The binder, a nanobody, covered a patch of strands and loops on a lipocalin-like protein from Reichenbachiellaceae, where acidic residues lay beside nonpolar ones. All structures and binding outcomes here were computed, not measured.

Target sequence: MLVLALLASCNSSGSDEPSPLIGKAEILTSGQATLSSVSIPNGSNVTSWTGFTIQFTGDENGGTYTTNAEADLYQTAVWKKSGTWAFGDEEGAVIIRDGNTAEPITVTKLSETSVEIEFAMTTALSSGRVDVVEGPWVFTFNF

Starting nanobody: EVQLVESGGGLVQAGGSLRLSCVASGITLSRHTIAWYRQPPGNERDWVATIFRGNADYADSVKGRFTVSRDNAKNTLYLQMNSLEPEDTATYYCWDLSNKIWGQGTLVTVSS

The two are predicted to dock like this:
């Protein structure tokens, strides 16, 4: 396994540096992540998130994700049951889900056991009812 | 050091076209999520468009009139603005989301 060699890199900035994306992708795709907390926008009606999970699959070039989002809880207004992801920068600080560049995800914390992400919603992902999803969301997951 | 430098602004008559440039250093633009914003006189900055790889999204007010594109060899982002209206008058900025860096801006004035 080469994971330790990537973690031991002494030089991580600039365009000619070893990419930090490999190590970050290995963490992100290490297994199913279970929601430990969510910050819900003021006034949102999508409030039940107990047991929510996400799993990223792929590598430093991106891939797919799956969730247990439930339509009956209106979670599908915020997360699809499945979709695509890619890092939106060279440092692994941004994720673009589903090619949606209007609502980029900021990776605010990433460790071997946890990830925290935030993004601002402007429109619900699902249709068929009026969902109040607008505003800042923060999701923290444990691996 | 990451820097973004906008250019190409100027005075143009309504119905006209203008192409703005954003030249980047310290990052590879094709690997970053970059946005165009604009600030009309006396108002807040408004999102205009964002691009990452082959995906671009636009504000409703500019959709169909503005197009973002990129020249990777020049590390330059473009905003092609067609069918300009006086309401498009603003200082235009490019924004690198991950480094949270603005350019200095370039002024576009659309006369009636």
């Amino acid at each position: 396994m080469l994971v330790l060699a990537l973690l031991a890199s002494c030089n991580s900035s600039g365009s000619d540096e070893p990419s930090p994306l490999i190590g970050k992708a290995e963490i992100l795709t290490s297994g199913q992540a279970t929601l430990s907390s969510v910050s819900i926008p003021n006034g949102s009606n999508v409030t039940s998130w107990t047991g929510f999970t996400i799993q990223f699959t792929g590598d430093e070039n991106g891939g797919t994700y799956t969730t247990n989002a439930e339509a009956d809880l209106y979670q599908t207004a915020v997360w699809k049951k499945s979709g695509t992801w890619a890092f939106g920068d060279e440092e692994g600080a941004v994720i673009i889900r589903d090619g949606n560049t209007a609502e980029p995800i900021t990776v605010t914390k990433l460790s071997e056991t946890s990830v925290e992400i935030e993004f601002a919603m402007t429109t619900a992902l699902s249709s068929g009812r009026v969902d109040v999803v607008e505003g800042p969301w923060v999701f923290t997951f444990n691996f | 050091e990451v820097q973004l430098v906008e250019s190409g602004g100027g005075l143009v008559q309504a119905g006209g076209s203008l192409r703005l440039s954003c030249v980047a250093s310290g990052i590879t633009l094709s690997r970053h999520t970059i946005a165009w914003y604009r600030q009309p006189p006396g108002n807040e900055r408004d999102w205009v468009a964002t691009i990452f790889r082959g995906n671009a999204d636009y504000a409703d007010s500019v959709k169909g009139r503005f197009t973002v594109s990129r020249d990777n060899a020049k590390n330059t982002l473009y905003l092609q603005m067609n069918s300009l209206e006086p309401e498009d008058t603003a200082t235009y900025y490019c924004w690198d989301l991950s480094n949270k860096i603005w350019g200095q801006g370039t002024l576009v004035t659309v006369s009636s």

Numbering runs sequentially along each chain, without an antibody scheme. In the starting model, CDR1 lay against the target's Gly88, Asp89 and Glu90, CDR2 reached Phe87, Ile96 and Thr101, and CDR3 met Asp89, Val94 and Pro104. Each variant was built on the best design so far, called the parent sequence. All edits were to the binder.

## Variant 1

With Ile27Phe and Arg31Lys in CDR1 and Leu97Asn and Ser98Ala in CDR3, predicted binding weakened sharply. Leu97 had rested on the target's Val94 and Pro104, Ser98 had hydrogen-bonded to Asp89, and Arg31 had lain against Glu90. The variant had no reliable pose. Lost nonpolar packing and hydrogen bonding may have contributed, but the edits could not be separated.

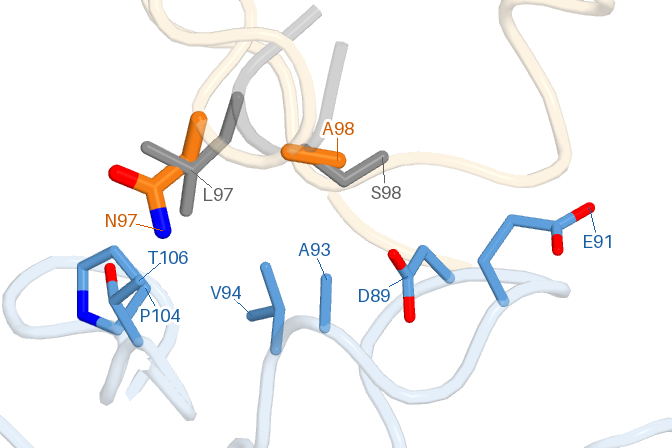
Leu97Asn and Ser98Ala near target Asp89, Val94 and Pro104, with old side chains gray, new ones orange and target residues blue. Throughout, dashed lines are the polar contacts of just the one model drawn; the text goes by what most predictions agree on, which may be fewer bonds.

## Variant 2

His32Thr, in CDR1, appeared to leave predicted affinity far lower. The histidine had lain against the target's Asp89 and Glu90, and with threonine the binder could not be placed with confidence. The shorter side chain perhaps supported this acidic loop less well.

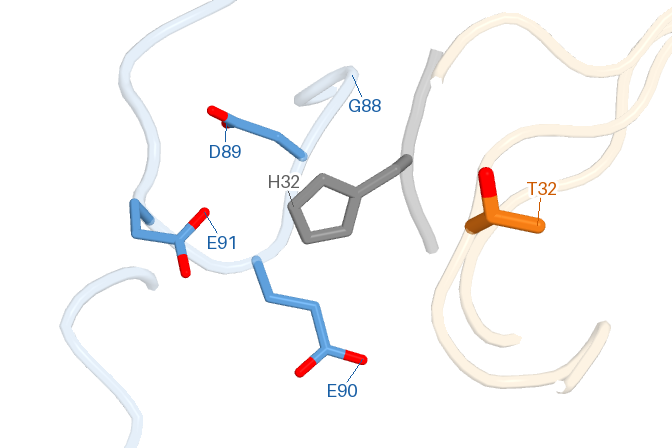
His32Thr beside the target loop from Gly88 to Glu91.

## Variant 3

The predicted outcome for Phe52Val, Arg53Ile, Asn55Asp and Ala56Gly, all in CDR2, was a large loss against the parent sequence. Phe52 had covered the target's Phe87, Gly88 and Ile96, and Asn55 had met Gly99, while Arg53 and Ala56 only grazed the surface. No dependable complex emerged. Removing the ring was one plausible cause among several.

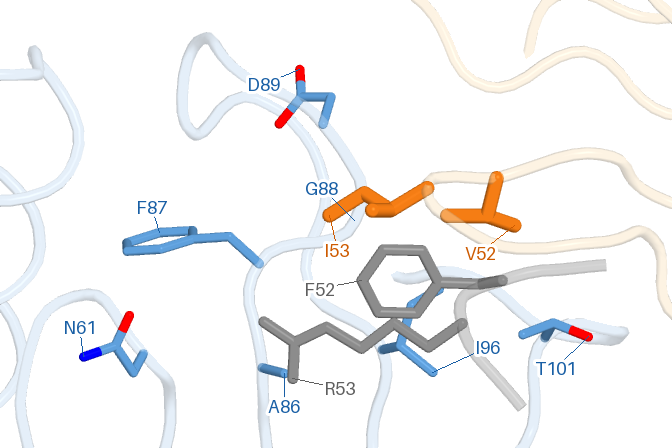
Phe52Val and Arg53Ile near target Phe87, Gly88 and Ile96.

## Variant 4

The Leu97Val variant, edited in CDR3, was predicted to associate far more readily than the parent sequence. Valine touched the target's Val94 and Pro104 just as leucine had, and binder Thr28 lost a hydrogen bond to Glu90, so the contacts did not explain the gain. A shorter, beta-branched side chain may have fitted this nonpolar spot more easily. The edit was carried forward.

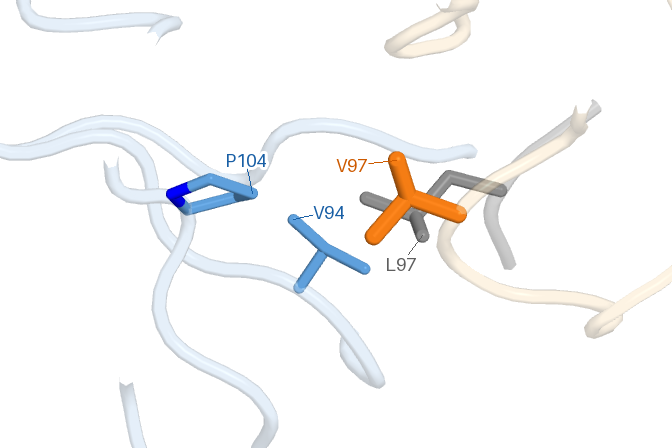
Leu97Val with target Val94 and Pro104.

## Variant 5

When Arg31Lys, Thr50Tyr, Val97Phe and Ser98Met were introduced across the three CDRs, modelled binding fell steeply. Thr50 had sat against the target's Thr101, Val97 against Val94 and Pro104, and Ser98 against Asp89 and Val94. Larger side chains at these sites may have crowded the interface, although the pose was too uncertain to tell.

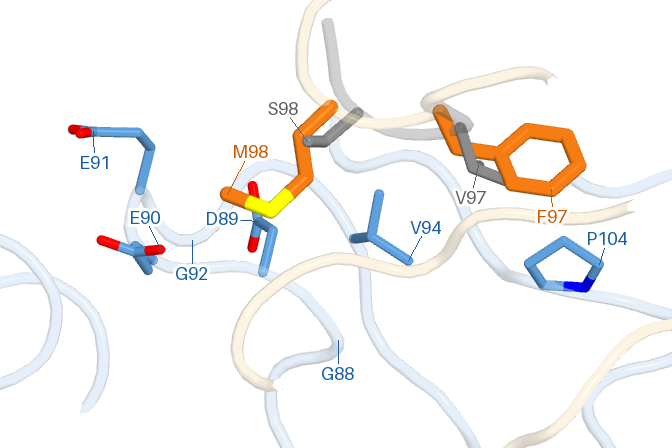
Val97Phe and Ser98Met overlaid on the parent's pose, near target Asp89, Val94 and Pro104.

## Variant 6

Ile27Asn, in CDR1, seemed to leave computed affinity much lower. Isoleucine had only brushed the target's Glu90, and asparagine made no lasting contact. Elsewhere, binder His32 switched its hydrogen bond from Glu90 to Glu91, Asp57 lost a backbone hydrogen bond to Thr101, and Lys100 gained a salt bridge to Glu118. These distant changes suggested that Ile27 helped shape the binder's loop.

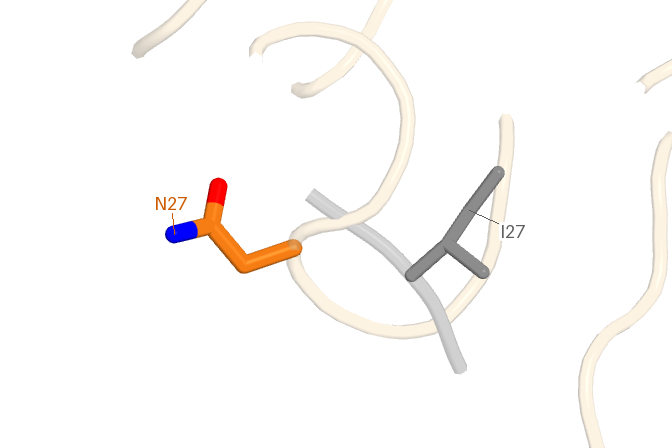
Ile27Asn with the parent overlaid on the variant's pose, and no target residue close enough to draw.

## Variant 7

For Ile27Arg, the predicted result relative to the parent sequence was a loss. Arginine formed a salt bridge with the target's Glu91, which isoleucine could not do, so the new contact did not account for the outcome. As with asparagine, losing a hydrophobic support for CDR1 may have mattered more.

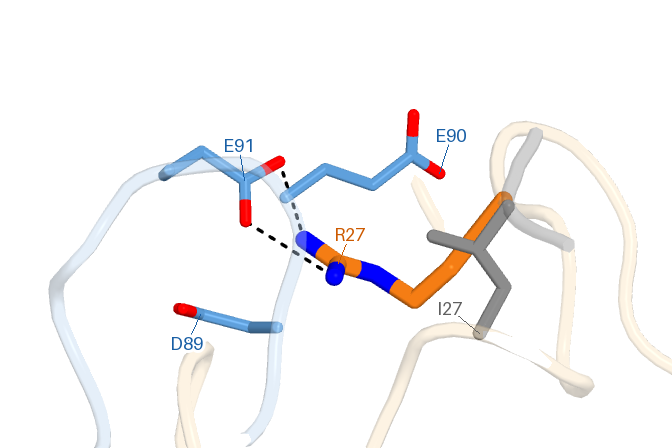
Ile27Arg near target Asp89, Glu90 and Glu91.

## Variant 8

A variant carrying Arg31His in CDR1 and Phe52Ala, Arg53Tyr and Asp57Gln in CDR2 was expected to associate far less readily than the parent sequence. Asp57 had hydrogen-bonded to the target's Thr101 and Ala102, and alanine could hardly cover Phe87, Gly88 and Ile96 as Phe52 had. No credible pose was found, and no single edit could be blamed.

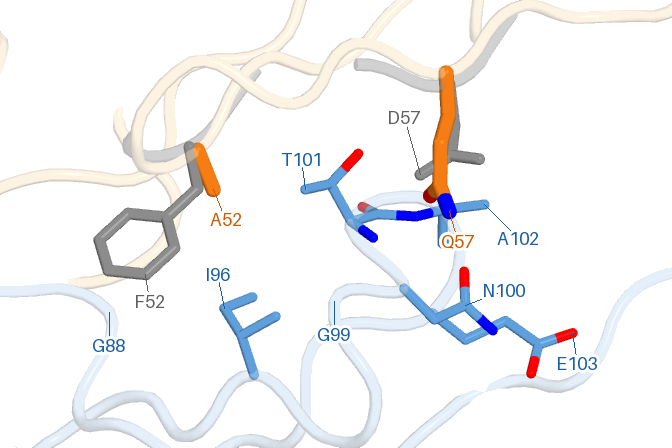
Asp57Gln and Phe52Ala overlaid on the parent's pose, near target Ile96, Thr101 and Ala102.

## Variant 9

Introducing Ile51Tyr into CDR2 weakened predicted binding. Both side chains made only glancing contact with the target's Thr101, so the interface offered no explanation. This position usually points into a nanobody's own fold, where tyrosine may have fitted poorly.

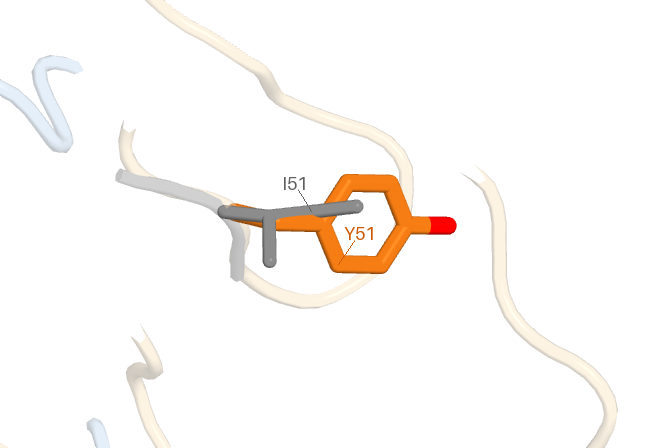
Ile51Tyr, with no target residue near enough to be drawn.

## Variant 10

Phe52Gln, in CDR2, appeared to leave modelled affinity lower. Glutamine still touched the target's Gly88 and Ile96, but exchanged packing against Phe87 for a hydrogen bond to its backbone. Binder Thr28 also regained its bond to Glu90. These polar gains apparently did not replace the broad face of the ring.

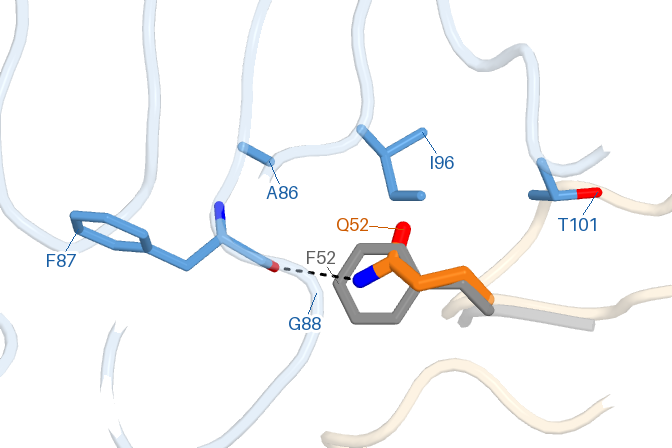
Phe52Gln beside target Phe87, Gly88 and Ile96.

## Variant 11

Thr28Ile in CDR1, Ala56Glu in CDR2, and Ser98Arg and Asn99Ser in CDR3 together gave a predicted gain over the parent sequence. Where Ser98 had touched the target's Asp89 and Val94, arginine lay along Asp89 and Ala93 and formed salt bridges with Asp89 and Glu91. The other new residues made no persistent contact, and the backbone bond from position 28 to Glu90 disappeared.

The binder also shifted. Its Arg31 now paired with the target's Glu91, Arg53 paired with Glu90, and Phe52 rested on Asp89 and Glu90, while His32 drew away from Glu90 and Trp47 left Ala102. Better charge matching with the acidic loop was a likely reason for the gain, though no edit was tested alone. All four were carried forward.

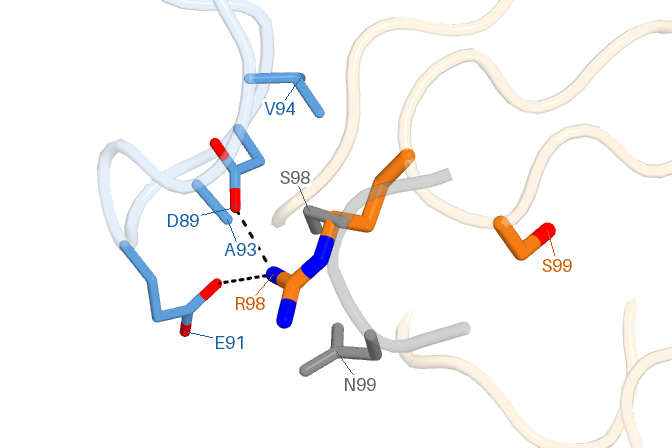
Ser98Arg and Asn99Ser near target Asp89, Glu91 and Ala93.

## Variant 12

With Arg53Leu in CDR2 and Val97Thr, Arg98Leu and Lys100Met in CDR3, the binder was predicted to associate much less readily than the parent sequence. The arginines had paired with the target's acidic loop, Lys100 had hydrogen-bonded to Thr106, and Val97 had nestled among Ile96, Thr101 and Pro104. The model gave no trustworthy placement, perhaps because so much positive charge was removed.

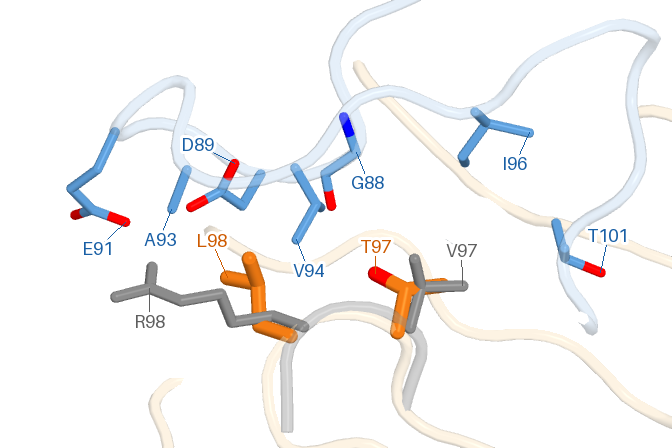
Arg98Leu and Val97Thr overlaid on the parent's pose, near target Asp89, Glu91 and Ile96.

## Variant 13

Once Ser30Phe, Arg31Met, Phe52Trp and Arg98Trp were introduced across the CDRs, predicted binding dropped heavily. The replacements could not reproduce the salt bridges from Arg31 to the target's Glu91, or from Arg98 to Asp89 and Glu91. They also brought bulky rings to positions beside that loop. Either change might explain why the pose was unresolved.

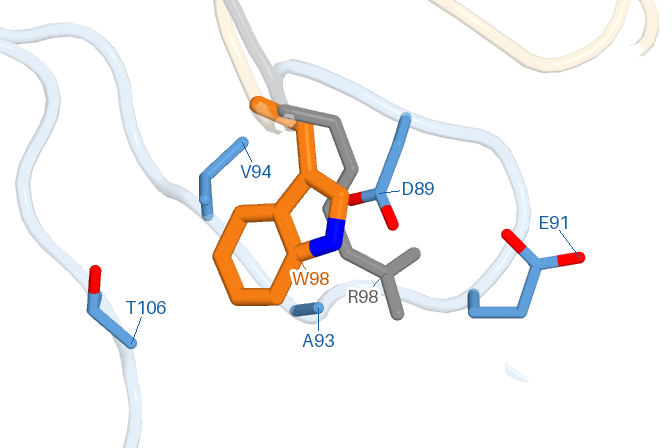
Arg98Trp overlaid on the parent's pose, near target Asp89, Glu91 and Ala93.

## Variant 14

Phe52Leu, in CDR2, seemed to leave predicted affinity far lower. Phenylalanine had rested on the target's Asp89 and Glu90, whereas leucine touched Ile96 instead. Together with the earlier glutamine result, this suggested that the flat ring mattered and that hydrophobicity alone was not enough.

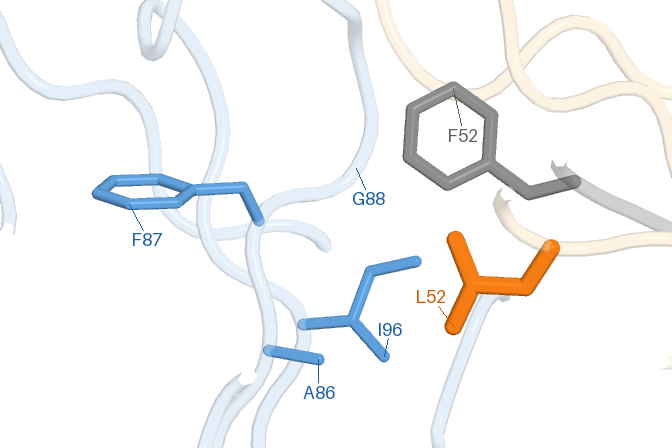
Phe52Leu with the parent overlaid on the variant's pose, near target Phe87, Gly88 and Ile96.

## Variant 15

The computed outcome for Ser30Ile and Arg31Ile in CDR1, with Phe52Asp and Arg53Ser in CDR2, was a large loss against the parent sequence. Arg31 and Arg53 had paired with the target's Glu91 and Glu90, and aspartate put a negative charge where Phe52 had met Asp89 and Glu90. Repulsion was plausible, but no convincing pose was available to confirm it.

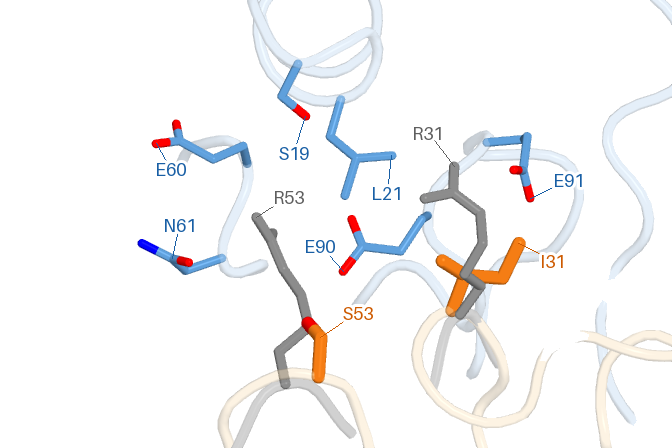
Arg53Ser and Arg31Ile overlaid on the parent's pose, near target Glu90 and Glu91.

## Variant 16

The variant combining Arg31Lys and His32Thr in CDR1 with Val97Tyr and Arg98Ser in CDR3 was predicted to associate less readily than the parent sequence. Lys31 kept the backbone bond to the target's Glu90 but lost the salt bridge to Glu91, and Ser98 offered Asp89 a hydrogen bond in place of charge pairing. Tyr97 retained Pro104 but not Ile96 or Thr101, while position 32 remained peripheral. The binder shifted, moving its Thr33 from Ile96 to Pro104. The lost salt bridges and altered packing may both have contributed.

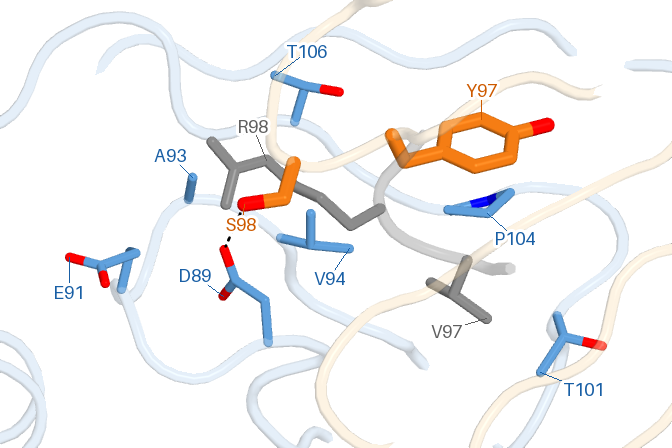
Arg98Ser and Val97Tyr near target Asp89, Glu91 and Pro104.

## The resulting design

Variant 11 was the best overall, with a confidently modelled interface and predicted binding far better than at the start. It carried Thr28Ile, Ala56Glu, Leu97Val, Ser98Arg and Asn99Ser.

Final nanobody: EVQLVESGGGLVQAGGSLRLSCVASGIILSRHTIAWYRQPPGNERDWVATIFRGNEDYADSVKGRFTVSRDNAKNTLYLQMNSLEPEDTATYYCWDVRSKIWGQGTLVTVSS

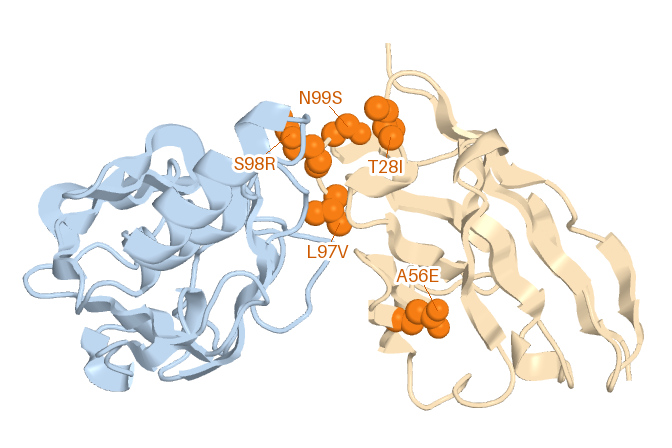
The final complex, with the target pale blue, the binder pale orange and side chains that differ from the start as orange spheres.

The predictions favored positive charge facing the target's Asp89, Glu90 and Glu91, supplied by binder Arg31, Arg53 and Arg98, although these were only ever edited in groups. Single edits supported compact, nonpolar valine at binder position 97, facing Ile96, Thr101 and Pro104, and phenylalanine at 52. Around these, binder Thr33 hydrogen-bonded to the backbone of Gly88, Tyr37 and Trp95 to the Thr101 loop, and Lys100 to Thr106, while Thr50 rested on Thr101.

The predictions also favored keeping binder Ile27, His32 and Ile51, even where direct contact was slight. They argued against trading the ring at 52 or the isoleucine at 27 for a new polar contact and, less certainly, against removing the arginines or placing a bulky side chain at 97.